# Minibinder variants against an Actinomycetes acyl dehydratase

The target was an acyl dehydratase from Actinomycetes.

Target sequence: MKLGDPAASLVVDRAGELTAHVGNEIGISGWAALEEADVLGFAELTGDRHWIHTDPDRARAEVGLDGLLAHGFLVLSLITALGGQCYTVRRARRWTNYGLERLRFTAPVFPGDEFRLRLTLDDAAPEPAGTTRLDLGCLLERRNHDRPALVATWIVLVEEA

Starting binder: MLSALEQFREGLKAFARANGDEEAARELESFDRAELIFWMIQNGGMQSPELRALIQERLFAEQ

In silico complex, binder last:
């Protein structure tokens, strides 16, 4: 995967400072692109070897696609790296990928297509033991397209010492 | 003359409207070629017996 520099990034010292940004976009990652080898490698790793992801000649002949369709879960998996460009909590001791809600795969991604993550902070709530729950609105936009590749609510837990 | 894919788009829009889903019909209109194919894959168009039969009827009935 290629990954450029972020277009916008929010840096705070403590998670509590994020409450002032609830309802706002807090970051925009750099442009990223998958290579064909990334899609083929994900197919081998996961066992999802369906011809739509592995056989470009058949994909074109049978459904008219120009290239290998990237797996939805492969595209989703990239939000961790892209999200790391969108915001930083300097005093965080631990970051936990807790879960997802309302995930939709809304448009295709092919090798060479450029996409980036726009993160909105939908909520930031204190939890016990110095933990803050973040509800992050994810929009993975595609360069030169109005329709995003995916939308989701991403739940992360940020722990401070 | 509409291409086979465009004829299929019109059939899908009519199907969506017949089921009271005007929003789906508007989305189908907005799709570019790859987006339409992606939607078809997601909604079981290649693997659903009913939708597969519609595809065969609309796209491949006459050569």
């Amino acid at each position: 995967m290629k990954l450029g520099d972020p277009a916008a990034s929010l840096v705070v010292d403590r998670a509590g400072e994020l409450t002032a940004h609830v309802g706002n976009e807090i970051g925009i990652s750099g442009w990223a692109a998958l290579e064909e080898a990334d899609v083929l490698g994900f197919a081998e790793l996961t066992g999802d070897r369906h011809w739509i992801h592995t056989d470009p000649d058949r994909a074109r002949a049978e459904v008219g696609l120009d290239g290998l369709l990237a797996h939805g879960f492969l595209v989703l998996s990239l939000i961790t790296a892209l999200g790391g460009q969108c915001y930083t909590v300097r005093r965080a001791r631990r970051w936990t990928n807790y879960g997802l809600e309302r995930l939709r795969f809304t448009a295709p991604v092919f090798p060479g297509d450029e996409f980036r993550l726009r993160l909105t902070l939908d909520d930031a709530a204190p939890e016990p033991a110095g933990t803050t729950r973040l509800d992050l609105g994810c929009l993975l936009e595609r360069r030169n397209h109005d329709r995003p590749a995916l939308v989701a609510t991403w739940i992360v837990l940020v722990e401070e010492a | 003359m509409l291409s086979a894919l465009e004829q299929f788009r019109e059939g899908l829009k009519a199907f969506a409207r017949a089921n009271g889903d005007e929003e789906a019909a508007r989305e189908l209109e907005s799709f570019d070629r790859a987006e339409l194919i992606f939607w078809m894959i997601q909604n079981g168009g290649m693997q659903s017996p009913e939708l597969r039969a519609l595809i065969q009827e609309r796209l491949f009935a006459e050569q």

All structures and outcomes here were computational predictions, and none was measured in an assay.

## 1. Binder position 55

With phenylalanine in place of Ile55, the binder was predicted to outperform the starting design. Isoleucine, in the fourth helix, had made no steady contact, whereas the longer aromatic side chain reached the target's Val63. That hydrophobic contact apparently outweighed two losses: the hydrogen bond from binder Ser30 to target Arg147, and the packing of binder Ile41 against target Ile52. This variant became the parent sequence.

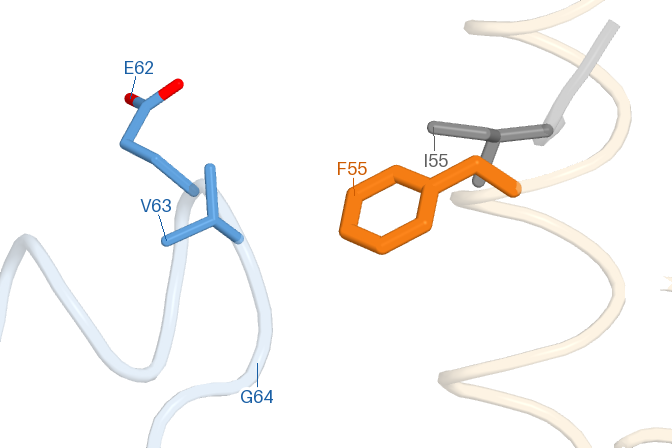
Phenylalanine (new, orange) in place of Ile55 (old, gray) near target Glu62, Val63 and Gly64 (blue), with the old binder overlaid on the new pose. Each close-up shows one of several predicted models, with close polar atoms joined by dashes; the discussion ignores those that don't recur across predictions.

## 2. Binder position 31

Valine in place of Phe31 appeared to leave predicted affinity far lower. This loop phenylalanine had rested against the target's Arg147, and with valine the binder could not be placed reliably. A short, branched side chain may have been unable to cover the arginine. The parent sequence stayed.

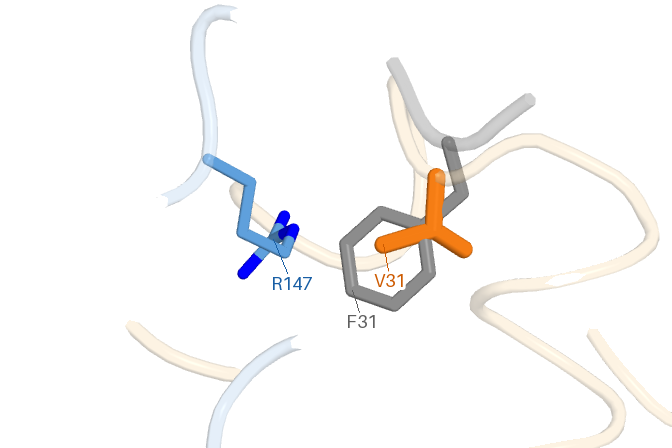
Valine in place of Phe31, with target Arg147.

## 3. Binder position 60

The modelled interaction gained strength with leucine in place of Phe60. In the fourth helix, phenylalanine had touched the target's Ala61, while leucine lay against Val63, perhaps a better fit between aliphatic side chains. Binder Met46 stopped packing against that valine, and binder Glu35 against target Arg147. The mutation joined Phe55 in the parent sequence.

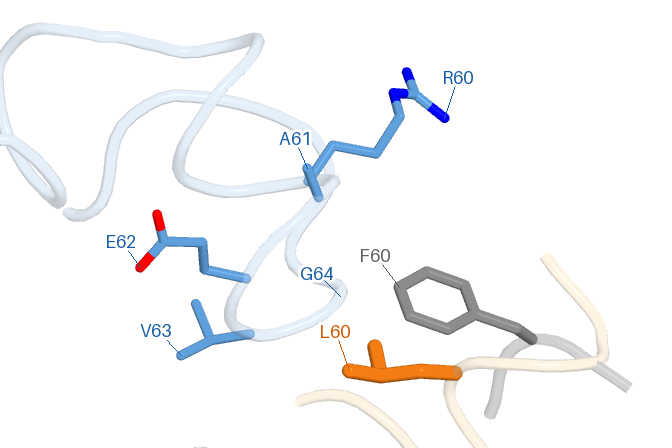
Leucine in place of Phe60, beside the target stretch from Arg60 to Gly64.

## 4. Binder position 31

When the binder took on methionine in place of Phe31, its expected engagement with the target was severely impaired. Methionine still lay against target Arg147, binder Glu35 regained its packing there, and binder Ile41 shifted from target Val63 to Ile52. These contacts did not explain so large a drop. The mutation was not kept.

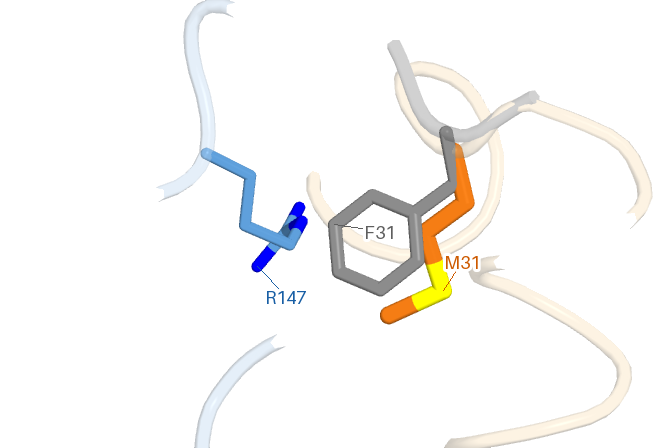
Methionine in place of Phe31, with target Arg147.

## 5. Binder position 41

Valine in place of Ile41 brought predicted binding down against the parent sequence. From the third helix, isoleucine had reached the target's Val63, but valine made no lasting contact. Being one carbon shorter, it probably fell short of that hydrophobic surface. Isoleucine was retained.

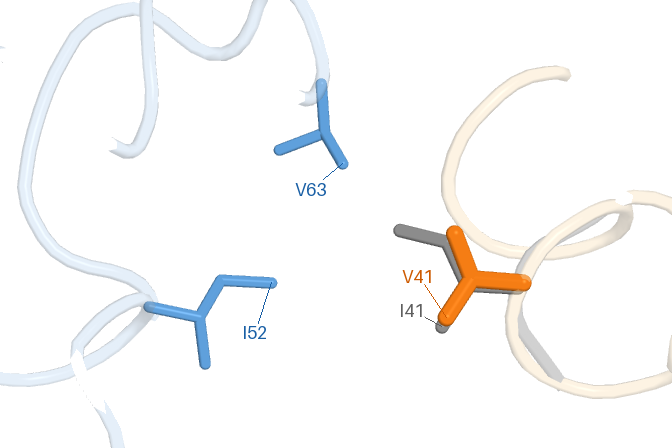
Valine in place of Ile41, with target Ile52 and Val63.

## 6. Binder position 32

Threonine in place of Asp32 made the binder bind much worse in the prediction. Both residues only grazed the target's His145 from this loop. Target Arg147 even gained a hydrogen bond from binder Ser30, along with packing and a salt bridge from binder Glu35. The contacts did not account for the loss, although the negative charge or loop shape provided by aspartate may have mattered. The parent sequence was unchanged.

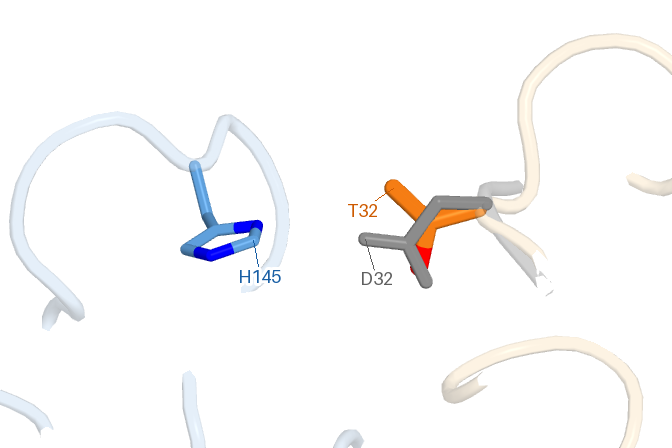
Threonine in place of Asp32, with target His145.

## 7. Binder position 55

With leucine in place of Phe55, the binder was predicted to fall far behind the parent sequence. Leucine lost the contact with target Val63, as did binder Ile41, and new interactions from binder Ser30 and Glu35 to target Arg147 did not compensate. Neither leucine nor the original isoleucine held the valine, suggesting that this position needed the reach of the ring. Phenylalanine stayed.

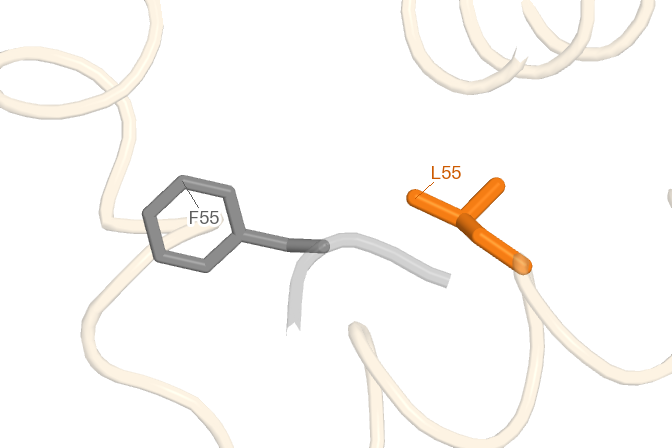
Leucine in place of Phe55, with the old binder overlaid on the new pose and no target residue near enough to draw.

## 8. Binder position 35

Tyrosine in place of Glu35 seemed to lower computed affinity sharply. This third-helix glutamate had formed a salt bridge with the target's Arg142, and the variant had no dependable bound pose. A neutral ring could not supply that charge pairing, which was the likely cause. The variant was discarded.

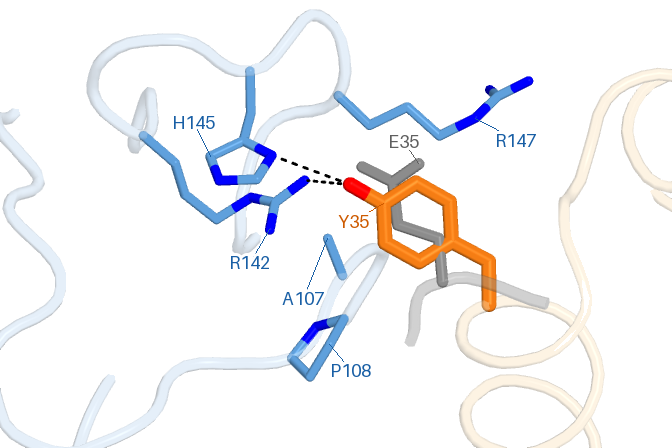
Tyrosine in place of Glu35, with target Ala107, Pro108, Arg142, His145 and Arg147.

## 9. Binder position 63

The modelled interaction lost much of its strength with leucine in place of Gln63. The binder's terminal glutamine had packed against target Arg60 and hydrogen-bonded to its backbone. Leucine, which has no side-chain amide, made no persistent contact. Binder Leu59 also displaced Phe55 as a partner of target Val63, while binder Ser30 and Glu35 gained contacts with target Arg147. Losing the polar anchor may have shifted the last helix. Glutamine was kept.

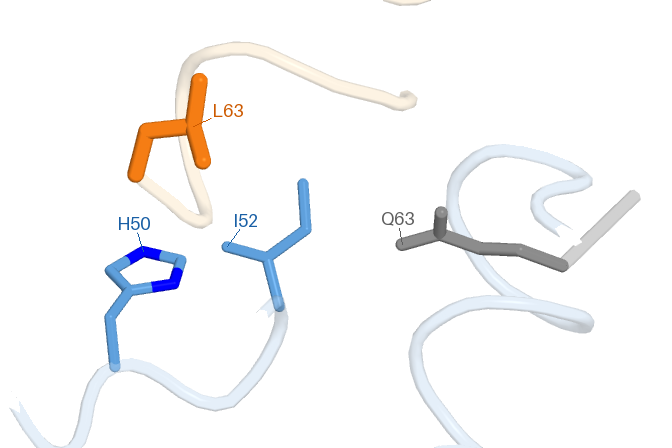
Leucine in place of Gln63, with target His50 and Ile52 and the old binder overlaid on the new pose.

## 10. Binder position 35

Once the binder carried histidine in place of Glu35, its predicted engagement was greatly impaired. The salt bridge to target Arg142 gave way to an uncertain pose. Histidine is polar but not normally negative, so polarity alone appeared insufficient here. The parent sequence stood.

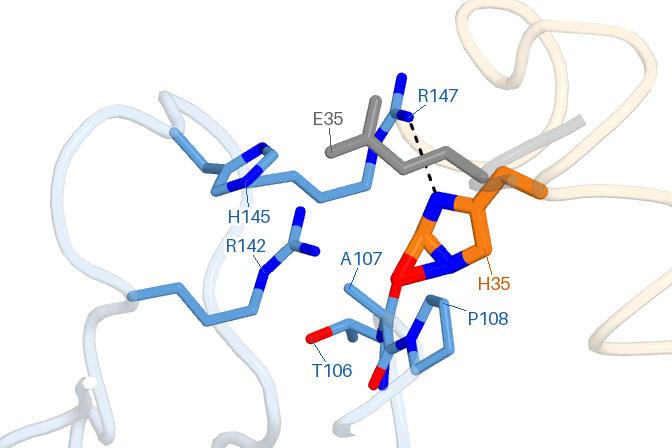
Histidine in place of Glu35, with target Thr106, Ala107, Pro108, Arg142, His145 and Arg147.

## 11. Binder position 35

Alanine in place of Glu35 sent computed binding far below that of the parent sequence. Alanine merely brushed the target's Pro108 and offered nothing to its Arg142. Because a small residue also fared badly, the missing carboxylate explained the results at this position better than crowding alone. Glutamate remained.

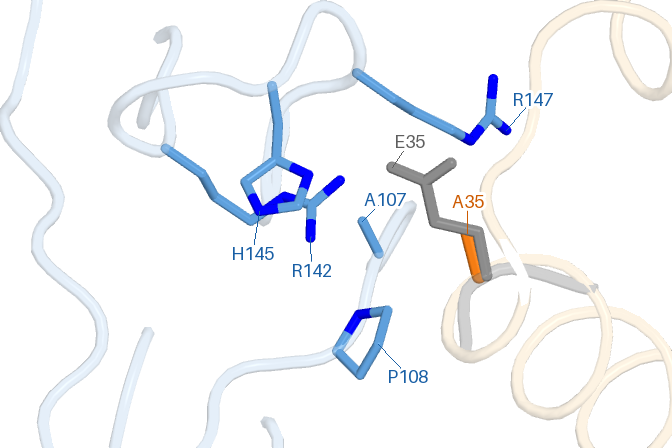
Alanine in place of Glu35, with target Ala107, Pro108, Arg142, His145 and Arg147.

## 12. Binder position 42

Phenylalanine in place of Gln42 was predicted to make the binder bind far worse. From the third helix, glutamine had hydrogen-bonded to the backbone of target Phe105, and no convincing pose emerged without it. The ring could not make that bond and may have left a backbone group unsatisfied. The mutation was dropped.

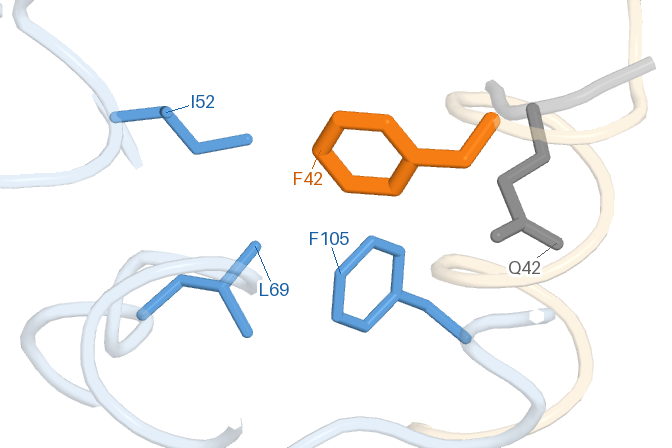
Phenylalanine in place of Gln42, with target Ile52, Leu69 and Phe105.

## 13. Binder position 38

With leucine in place of Phe38, the binder underperformed the parent sequence by a wide computed margin. The phenylalanine, midway along the third helix, had nestled against target Leu69, Phe105, Thr106, Ala107 and Pro108. With leucine, the binder's placement was unreliable. The smaller side chain was still hydrophobic but probably could not fill this broad site. Phenylalanine was retained.

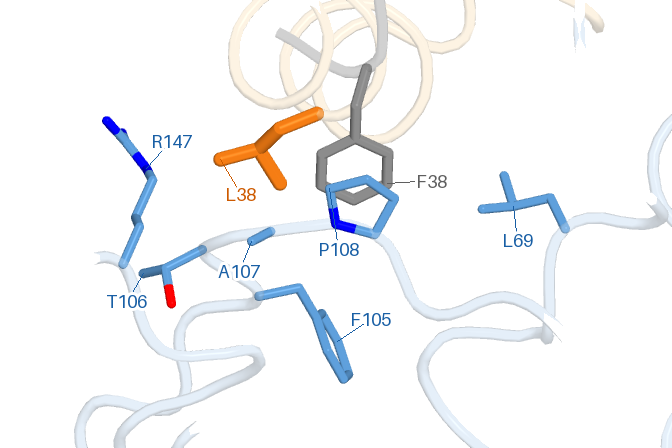
Leucine in place of Phe38, with target Leu69, Phe105 to Pro108, and Arg147.

## 14. Binder position 40

Alanine in place of Met40 appeared to leave predicted affinity higher. Neither residue made steady contact with the target from this third-helix position, so the effect was presumably indirect. Binder Asp32 gained a hydrogen bond to target His145, binder Arg33 a salt bridge to target Asp66, and binder Glu35 packing against target Arg147, while binder Ile41 left target Val63. Alanine favors helices, and removing bulk may have let this one settle differently. The variant became the parent sequence.

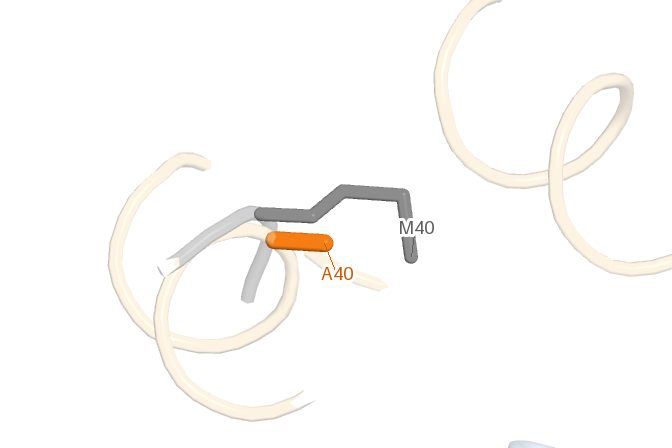
Alanine in place of Met40, with no target residue near enough to draw.

## 15. Binder position 31

With methionine in place of Phe31, now alongside Ala40, the modelled interaction roughly kept the strength of the parent sequence. Methionine lay against target Arg147 as phenylalanine had, with no other contact changes. The same mutation had been very costly in variant 4, so its effect seemed to depend on the rest of the binder, in a way the contacts did not reveal. Phenylalanine stayed.

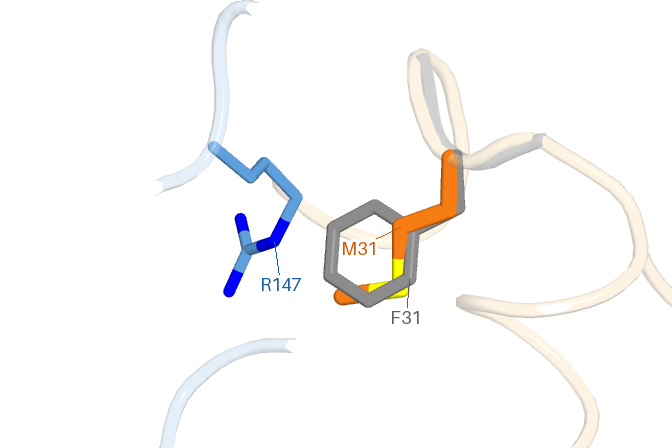
Methionine in place of Phe31, shown against target Arg147.

## 16. Binder position 38

When the binder took on isoleucine in place of Phe38, its expected engagement was badly impaired. The packing against target Leu69 and Phe105 through Pro108 gave way to a pose that could not be trusted. Together with the leucine variant, this suggested that the site needed a large, flat ring. The mutation was not adopted.

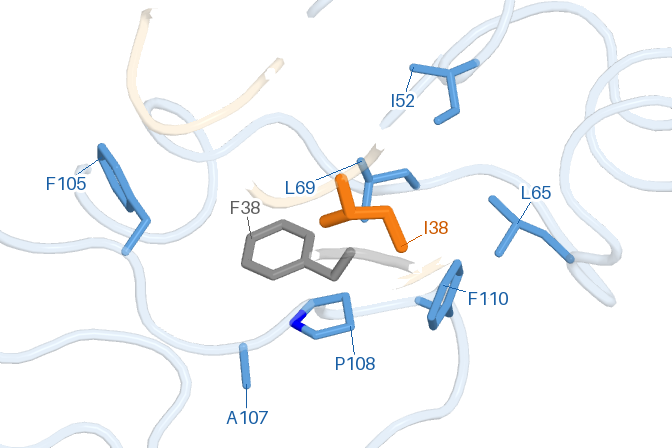
Isoleucine in place of Phe38, with target Ile52, Leu65, Leu69, Phe105, Ala107, Pro108 and Phe110.

## 17. Binder position 34

Leucine in place of Ala34 took predicted binding steeply down. Alanine, early in the third helix, had sat against target Phe110. Leucine kept that contact and also reached target Leu65 and Asp66, but binder Ile37 and Met46 both lost target Val63. The extra bulk may have wedged the helix away from the surface. Alanine was kept.

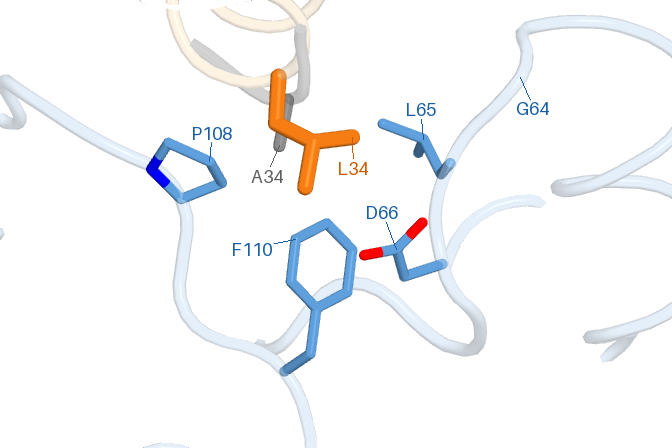
Leucine in place of Ala34, with target Gly64, Leu65, Asp66, Pro108 and Phe110.

## 18. Binder position 35

Arginine in place of Glu35 made the binder bind much worse in the model. Glutamate had formed its salt bridge with target Arg142 and packed against Arg147, whereas the variant found no credible pose. Like the other replacements here, arginine removed the carboxylate, and its positive charge probably added repulsion. The parent sequence was retained.

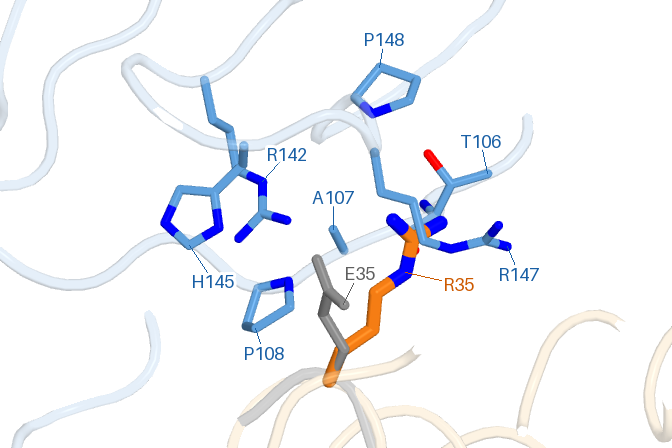
Arginine in place of Glu35, with the variant overlaid on the earlier pose, near target Thr106 to Pro108, Arg142, His145, Arg147 and Pro148.

## The final design and what the target favored

The best design was variant 14, carrying alanine in place of Met40, phenylalanine in place of Ile55 and leucine in place of Phe60. It was predicted to bind far better than the starting design, with a confidently modelled interface.

Final binder: MLSALEQFREGLKAFARANGDEEAARELESFDRAELIFWAIQNGGMQSPELRALFQERLLAEQ

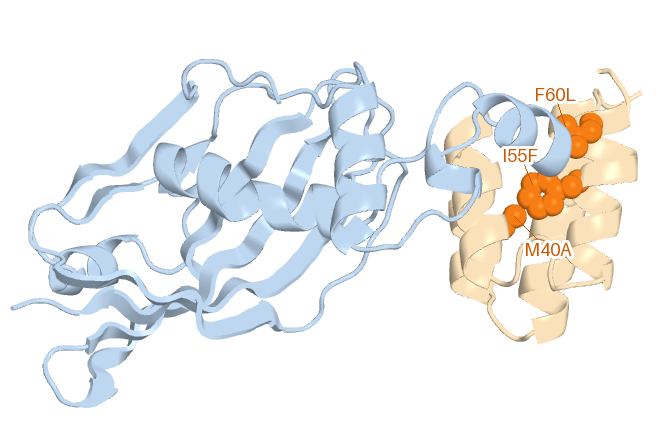
The final complex, with the target pale blue, the binder pale orange and the side chains that differ from the start as orange spheres.

The predictions favored an interface built around the binder's third helix. It called for an aromatic ring at position 38 against target Leu69 and Phe105 through Pro108, a carboxylate at 35 for target Arg142, and a hydrogen-bonding side chain at 42 for the backbone of target Phe105. A small residue suited position 34, against target Phe110, and alanine was preferred to methionine at 40, away from the target.

Hydrophobic binder residues covered the neighboring surface. In the final model, Ile37 lay along target Val63 to Leu65, Ile41 met target Ile52, Met46 and Phe55 met target Val63, and Leu60 had moved beside target Glu62. At the edges, the predictions favored binder Phe31 against target Arg147, with methionine tolerated only in the Ala40 background, and Asp32 beside target His145. Binder Arg33 bonded to target Asp66 and the Gly64 backbone, though it was never varied. Glutamine was preferred to leucine at binder position 63, although it made no steady contact in the final model.

The predictions argued against shrinking binder positions 31, 38, 41 or 55, enlarging 34, removing the acids at 32 or 35, and making 42 or 63 hydrophobic. Extra contacts with target Arg147 did not make up for losses elsewhere.